The target was PTPN20, human tyrosine-protein phosphatase non-receptor type 20. The site consisted mostly of surface loops that mixed charged and hydrophobic side chains, together with a glutamate on a helix.

Target sequence: IMQEFMALELKNLPGEFNSGNQPSNREKNRYRDILPYDSTRVPLGKSKDYINASYIRIVNCGEEYFYIATQGPLLSTIDDFWQMVLENNSNVIAMITREIEGGIIKCYHYWPISLKKPLELKHFRVFLENYQILQYFIIRMFQVVEKSTGTSHSVKQLQFTKWPDHGTPASADSFIKYIRYARKSHLTGPMVVHCSAGIGRTGVFLCVDVVFCAIVKNCSFNIMDIVAQMREQRSGMVQTKEQYHFCYDIVLEV

The binder was a nanobody of 122 residues, with this starting sequence: EVQLVESGGGVVQPGGSLRLSCAASGFTVLEYELYWYRQAAGIERELIASITDSGSTNYADSVKGRFTISRDNSENTMYLQMNSLRAEDTGLYYCARGYRSYYDERWHLDHWGQGTLVTVSS

Here is the predicted structure of the unmutated complex.
């Protein structure tokens, strides 16, 4: 496991970060050093505006699993985030962080605060229709109304709230239930998955989701290969050796 | 096009008060860690106060209890309220912005204001 992770860390991947590094886009990144590759970044609108987000396609046993890996939205990028979700027809957002951890903002509160008042965006209005607080994660149901047409889009957000400030969860069980619920909830478009930077916990989620799908289909899988595919499309996916080891730990428990 | 512009400096007697402002443009103050530094003649710049994106504050021992850092999102401005001023508080006061680096877990200063002069004289 450690040797596999070190091999992944040593691989020198070609790719450019020109769009995220442009002065006009620099302020749209939560972290200066976490950027999407130009070739896989998610464009916004016809002008292909910038958001810190990457398309991720993982192939295993001839099946393709499609995701958007992204940073936790900034206050200034909330409009862009919802535009991305809707333009890609995504119905699931998996959020693997609390808004504040250890006194540090990991992600802004990008959704309506209450059932009473919608979030007003430039082109959309986002309504919180209901929510359910479970022991390990929160389920929120949103209706997003496009102002120009009046058409309505349903989006389910699943916020995992029990990832520790340091390391990985001591018990894989809660995270397993979370991932399985997210997969069962998926209907359209790529799953939008984010944590703070969109590489660490996000990478673990994508890896484990692909493995679970492989197990259900009685297919083989290789965690090193899955992580390698992700890293070709967003730099640094599955950030630490502990997170990499956790992917194996989860698989052994299933 | 990121800019920080200080104002509010001036001449004040010992024991007096001043409020400095740092007007920001090109970014949202709530998304960044912001700093006040001061520089007395012939001395390196000294960090005197900081405020994180979550609103947590930190102060140098020399100003703790006398200075208060704050910010106002509606004006996109950071403030430094300076009370009980002393002669040693004389200097050029700068605001600065830090951004996050994920891998080295450090704040990196990338923008500075031009400074505003505070003179505490008896």
């Amino acid at each position: 496991i450690m040797q596999e992770f070190m091999a992944l860390e040593l691989k020198n991947l070609p790719g450019e970060f020109n769009s995220g590094n442009q002065p006009s886009n620099r302020e749209k990144n939560r972290y200066r050093d976490i950027l999407p590759y130009d070739s896989t970044r998610v464009p916004l609108g016809k002008s292909k505006d910038y958001i810190n987000a990457s398309y991720i396609r993982i192939v295993n046993c001839g099946e393709e699993y499609f995701y958007i890996a992204t940073q936790g939205p900034l206050l200034s990028t909330i409009d862009d985030f919802w535009q991305m979700v809707l333009e890609n027809n995504s119905n699931v957002i998996a959020m693997i962080t609390r808004e504040i951890e250890g006194g540090i903002i990991k992600c802004y509160h990008y959704w309506p605060i209450s059932l009473k008042k919608p979030l007003e965006l430039k082109h959309f209005r986002v309504f919180l229709e209901n929510y359910q607080i479970l022991q390990y994660f929160i389920i929120r149901m949103f209706q997003v109304v496009e102002k120009s047409t009046g058409t309505s889009h349903s989006v389910k957000q699943l916020q995992f709230t029990k990832w520790p400030d340091h390391g990985t969860p001591a018990s894989a069980d809660s995270f397993i239930k979370y991932i399985r619920y997210a997969r069962k909830s998926h209907l359209t478009g790529p799953m939008v998955v984010h944590c703070s930077a969109g590489i660490g916990r996000t990478g673990v989620f994508l890896c484990v989701d692909v493995v679970f799908c492989a197990i259900v289909k009685n297919c083989s899988f290789n965690i090193m290969d899955i992580v390698a595919q992700m890293r070709e499309q967003r730099s640094g996916m599955v950030q630490t050796k502990e997170q990499y080891h956790f992917c194996y730990d989860i698989v052994l428990e299933v | 096009e990121v800019q920080l512009v200080e104002s509010g400096g001036g001449v004040v007697q010992p024991g007096g008060s001043l409020r400095l402002s740092c007007a920001a443009s090109g970014f949202t103050v709530l998304e960044y860690e912001l700093y006040w530094y001061r520089q007395a003649a012939g001395i390196e710049r000294e960090l005197i106060a900081s405020i994180t994106d979550s609103g947590s504050t930190n102060y140098a021992d020399s100003v703790k209890g006398r200075f208060t850092i704050s910010r106002d999102n509606s004006e996109n401005t950071m403030y430094l309220q300076m009370n009980s001023l002393r002669a040693e508080d004389t200097g050029l006061y700068y605001c600065a912005r830090g951004y996050r680096s994920y891998y080295d877990e450090r704040w990196h200063l990338d923008h500075w204001g031009q400074g505003t002069l505070v003179t505490v004289s008896s």

Structures and outcomes alike were computed rather than measured, so every effect on binding is a prediction. Numbering runs sequentially along each chain and follows no antibody scheme.

At the outset, binder CDR3 residues Y99 to Y103 lay along target residues Y31 to I34. In CDR1, E31 met the target's L74, L75 and S76, while CDR2 rested against target I105.

## Mutant 1: F27R and R100V

The predicted consequence of F27R and R100V was greatly weakened binding, and the starting design remained the current lead. Binder F27, in CDR1, had only grazed target E27. R100, in CDR3, had lain against target Y31 and hydrogen-bonded to the backbone of R32 and I105, despite the nearby positive charge of target R30.

The mutant could not be placed reliably on the target. Valine lacks arginine's reach and side-chain donors, a plausible cost, although F27R may also have disturbed CDR1.

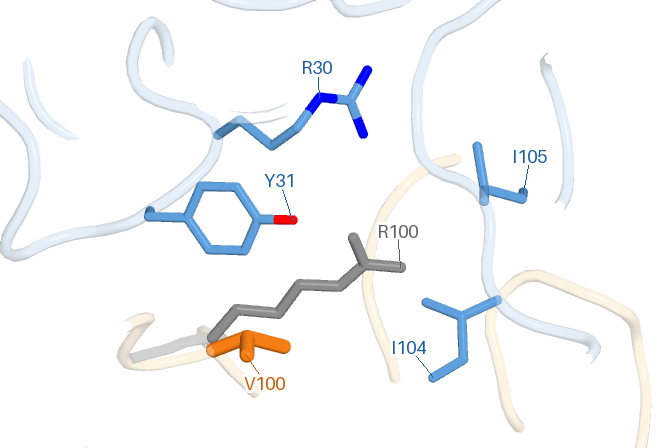
R100V is shown with target R30, Y31, I104 and I105, the old side chain in gray, the new in orange and target residues in blue. Dashes in these pictures mark polar contacts in a single prediction; a bond that most other predictions lack is treated as absent in the text.

## Mutant 2: R97K and E105Y

The R97K/E105Y variant was predicted to bind better and became the current lead. Both substitutions lay in CDR3. Lysine preserved the salt bridge to target E27, although it sat near the positive target R32. Y105 formed a hydrogen bond to target Q239, where glutamate had made no lasting contact.

Binder Y32 also gained a hydrogen bond to the backbone of target E27, while binder D110 came near that residue's like charge. The benefit could not be assigned to either substitution alone.

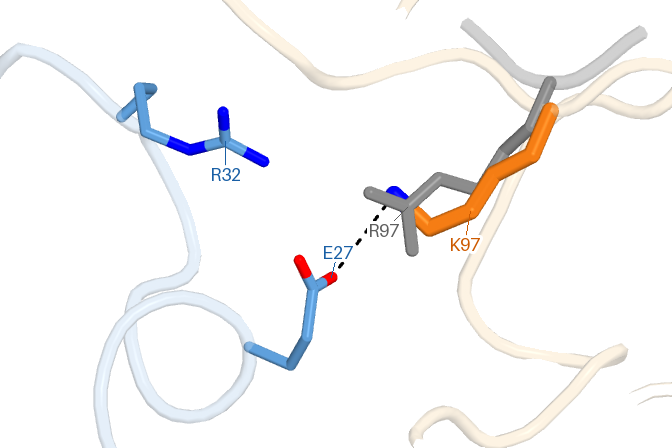
R97K is shown with target E27 and R32.

## Mutant 3: F27N and S101Y

The F27N/S101Y variant was expected to associate far less readily than the current lead and was set aside. Binder residue 27 shifted its contact from target E27 to L75. In CDR3, serine's hydrogen bond to target D33 gave way to tyrosine packing against R32 and D33.

Binder T28 and Y99 gained hydrogen bonds to target E27, but binder E31 lost its bonds to target S76, and binder Y32 lost its bond to the E27 backbone. This rearrangement around CDR1 may have been costly, as may the added bulk at 101.

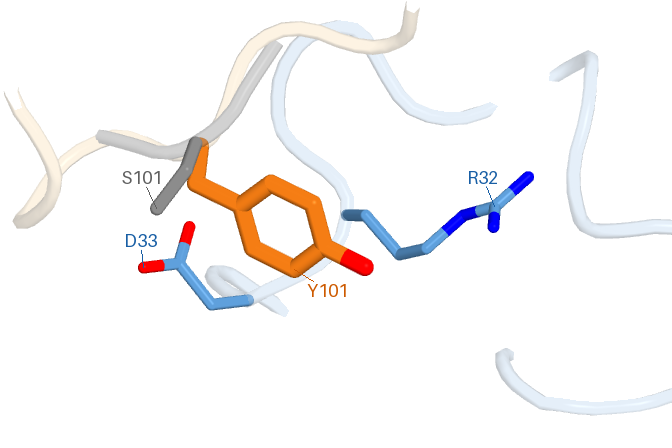
S101Y is shown with target R32 and D33.

## Mutant 4: K97Y, S101N and Y102F

The K97Y/S101N/Y102F variant showed sharply reduced predicted binding and was discarded. No dependable model of its complex emerged, leaving only the former CDR3 contacts as a guide.

K97Y removed the charge that paired with target E27, and S101N altered a hydrogen-bond partner of target D33. Y102F kept the ring that had nestled among target Y31, I34, A197 and I199, but removed the hydroxyl suited to bonding with Q239. Any of these could have contributed.

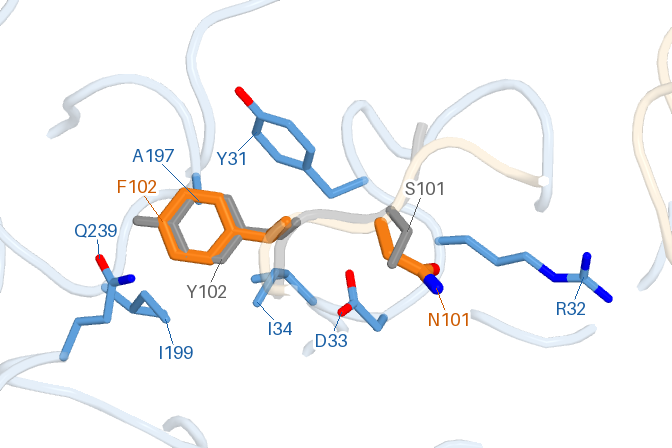
Y102F and S101N are shown with target Y31, R32, D33, I34, A197, I199 and Q239.

## Mutant 5: V29F, A96V and Y105E

Modelled binding with V29F, A96V and Y105E worsened greatly, and the current lead stood. Binder positions 29, in CDR1, and 96, at the base of CDR3, had no persistent target contact before or after. Restoring E105 removed the hydrogen bond to target Q239.

Binder E31 gained a salt bridge to target R30 but gave up its packing on L75 and its hydrogen bonds to S76, two target residues that binder T28 now engaged. The larger phenylalanine may have reshaped CDR1 from within.

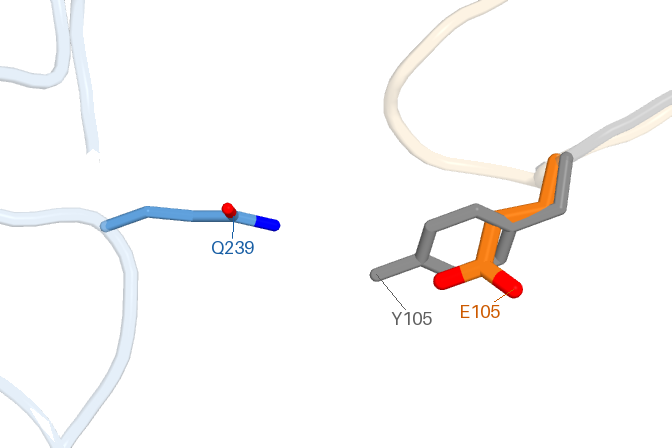
Y105E is shown with target Q239.

## Mutant 6: S50A, A96V and Y105E

The computed consequence of S50A, A96V and Y105E was strengthened binding, making this the current lead. None of the new side chains, including A50 in CDR2, held a target contact, and the bond from 105 to target Q239 again disappeared. At target E27, binder K97 gained packing while binder Y32 lost a hydrogen bond.

These contacts did not readily explain the gain. Because mutant 5 shared A96V and Y105E, however, the comparison pointed to V29F as the likely liability there.

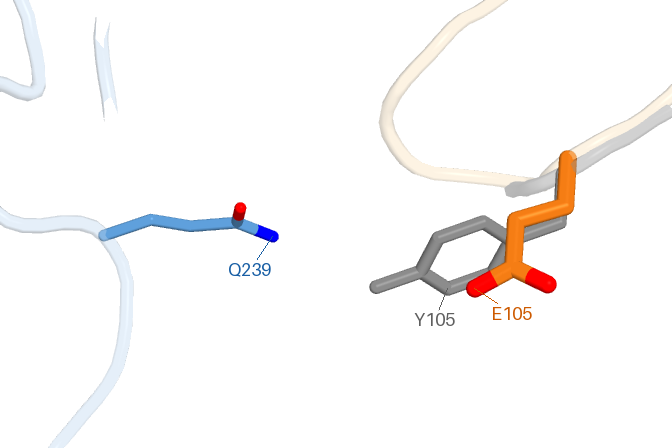
The Y105E substitution is shown alongside target Q239.

## Mutant 7: L30R and R106K

The L30R/R106K variant brought no predicted gain or loss and was not kept. In CDR1, leucine had only brushed target L75. Arginine packed against target L75 and Y108 and made a backbone hydrogen bond to the latter. CDR3 position 106 remained unengaged. The extra contacts apparently added little, perhaps because ordering a flexible arginine carries its own cost.

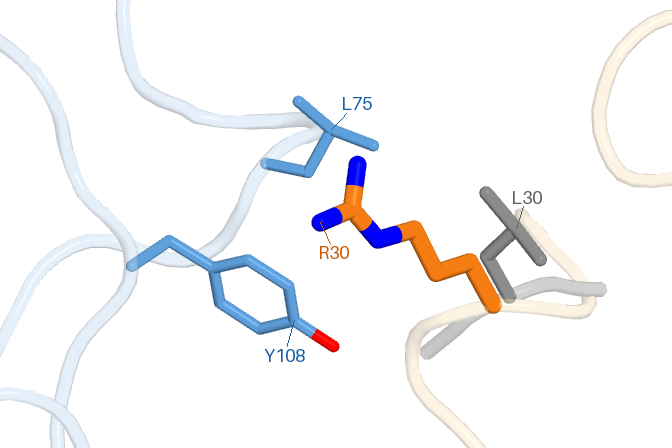
L30R is shown with target L75 and Y108.

## Mutant 8: A50S and S56Y

The A50S/S56Y variant was expected to associate about as readily as the current lead, which was retained. Neither CDR2 position had engaged the target, and the new tyrosine only skimmed target G103, probably burying too little surface to matter.

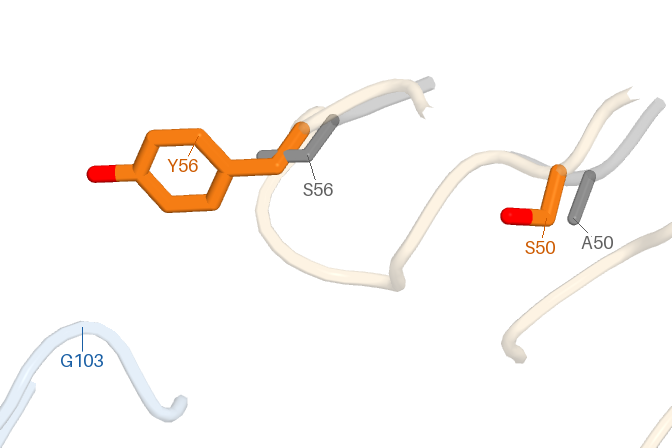
S56Y and A50S are shown with target G103.

## Mutant 9: A50S and T52R

The A50S/T52R variant showed essentially unchanged predicted binding and was not adopted. Both CDR2 positions lacked stable target contacts before and after, so the added positive charge found no partner across the interface.

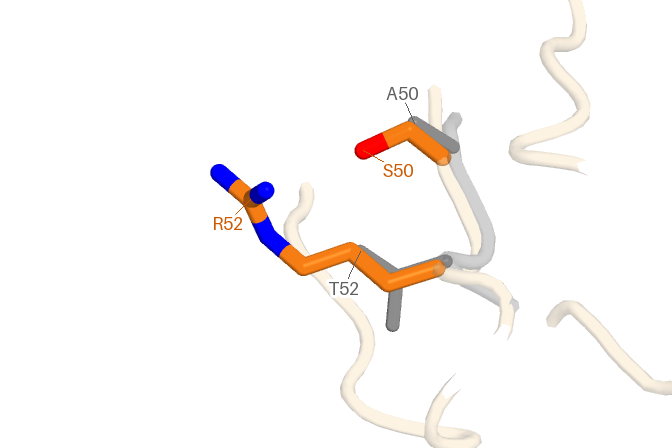
A50S and T52R are shown, with no target residue close enough to draw.

## Mutant 10: T28I, E33H and S101T

Modelled binding with T28I, E33H and S101T held, leaving the current lead in place. In CDR1, I28 turned a glancing contact with target L75 and S76 into packing, while position 33 stayed unengaged. T101 packed against target D33 in place of serine's hydrogen bond, and binder Y103 gained contact with target I199.

Binder F27 and E31, however, lost packing on target E27 and S76, respectively. The gains and losses may have cancelled.

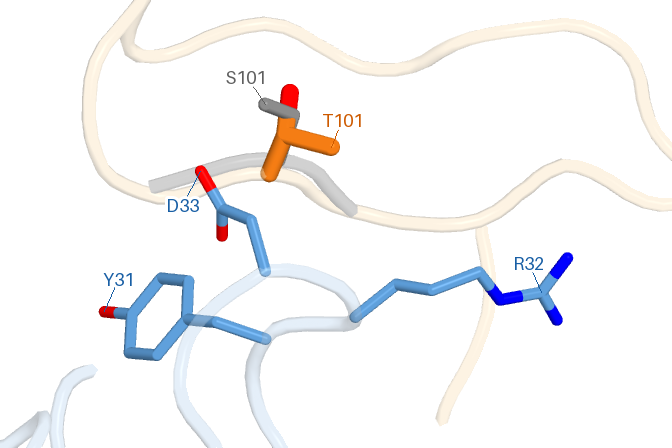
S101T is shown with target Y31, R32 and D33.

## Mutant 11: L30T, A50S and H108Y

The predicted consequence of L30T, A50S and H108Y was preserved binding, and none was carried forward from this mutant. Threonine, like leucine, scarcely reached target L75, and binder positions 50 and 108 made no lasting contact in either form. Together with mutant 7, this suggested that binder position 30 tolerated quite different side chains.

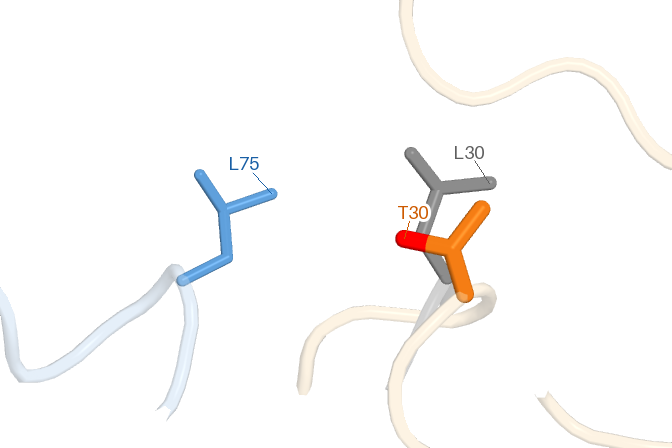
L30T is shown with target L75.

## Mutant 12: E33H, A50S, S54T and S101T

The E33H/A50S/S54T/S101T variant was predicted to bind slightly better and became the current lead. As in mutant 10, T101 exchanged a hydrogen bond for packing on target D33, binder Y103 reached target I199, and binder E31 lost packing on target S76. In CDR2, T54 lay against target I105 as serine had, while binder positions 33 and 50 remained out of contact.

Unlike mutant 10, this variant kept binder F27 against target E27. That contact or the extra methyl group of T54 might account for the small advantage, but neither was isolated.

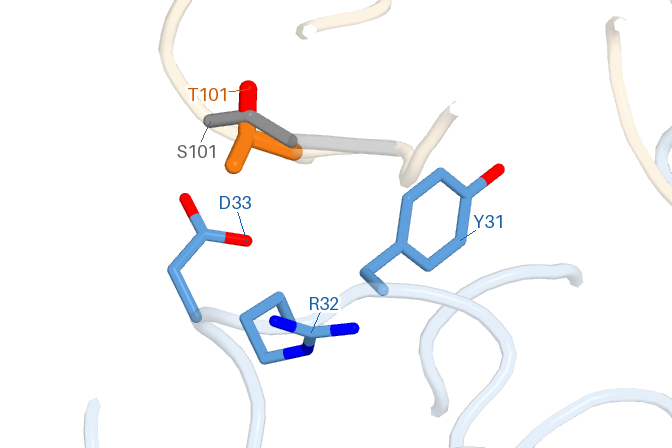
The S101T substitution is shown alongside target Y31, R32 and D33.

## Mutant 13: T101D

The T101D variant was expected to associate far less readily than the current lead and was dropped. Threonine had rested against target D33, whereas the aspartate mutant found no convincing bound arrangement. Repulsion between two neighbouring carboxylates was the simplest inference from this single substitution.

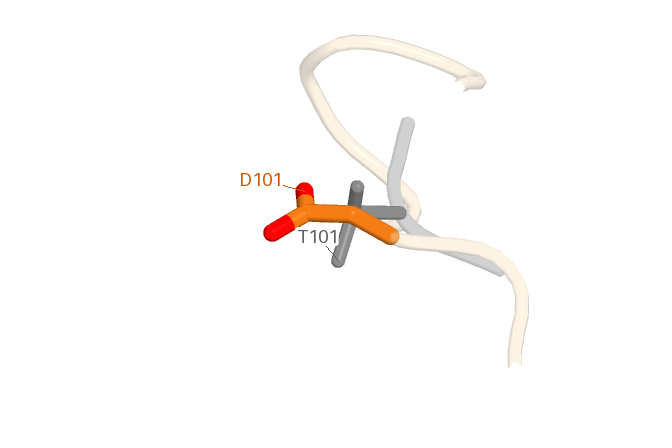
T101D is shown with the old binder laid onto the new pose and no target residue close enough to draw.

## Mutant 14: D53K and R100W

Computed binding with D53K and R100W worsened greatly, and the current lead was retained. The bound position was too uncertain to assign new contacts. D53K reversed the charge of a CDR2 residue that had packed on target I105. R100W put a rigid, bulky ring where a flexible arginine had reached target Y31 and the I105 backbone. As in mutant 1, losing R100 was a plausible cause, confounded by a second substitution.

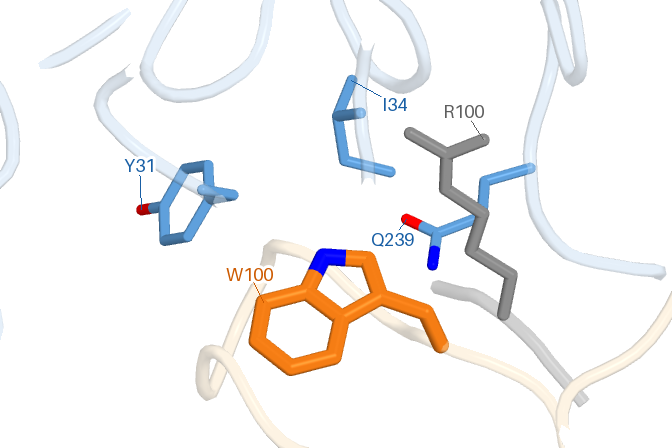
R100W is shown with target Y31, I34 and Q239, the old binder laid onto the new pose.

## What the predictions favored

Mutant 12 was the best design overall, with a confidently modelled interface and far better predicted binding than the start. Its net substitutions were E33H, S54T, A96V, R97K and S101T.

Final sequence: EVQLVESGGGVVQPGGSLRLSCAASGFTVLEYHLYWYRQAAGIERELIASITDTGSTNYADSVKGRFTISRDNSENTMYLQMNSLRAEDTGLYYCVKGYRTYYDERWHLDHWGQGTLVTVSS

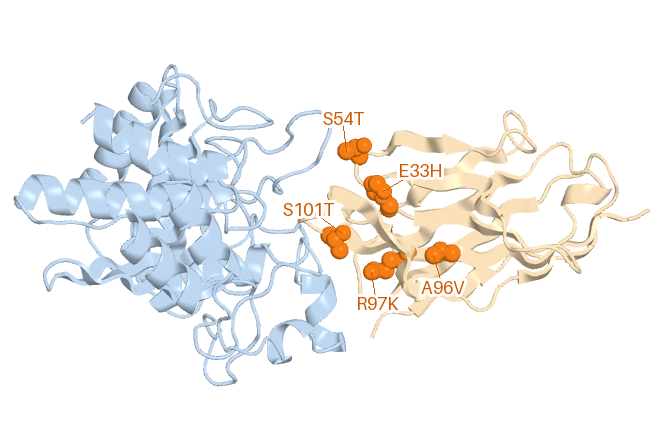
The final complex is shown with the target pale blue, the binder pale orange and side chains that differ from the start as orange spheres.

The predictions favored a CDR3 laid along target Y31 to I34 and secured by backbone hydrogen bonds. It carried a long hydrogen-bond donor at R100 and a small, neutral threonine or serine at 101. Binder Y102 and Y103 covered the hydrophobic target I34 and I199, with Y102 also bonding to Q239. Around this core, the favored designs paired a positive residue at 97 with target E27, kept binder E31 hydrogen-bonded to target L75 and S76, and rested compact residues at 53 and 54 on target I105.

The clearest feature to avoid was a negative charge at binder 101, beside target D33. Evidence from combined substitutions also cautioned against bulky rings at binder 29 or 101 and against replacing F27 or R100. Added contacts at binder 28, 30 and 56 brought no evident predicted benefit.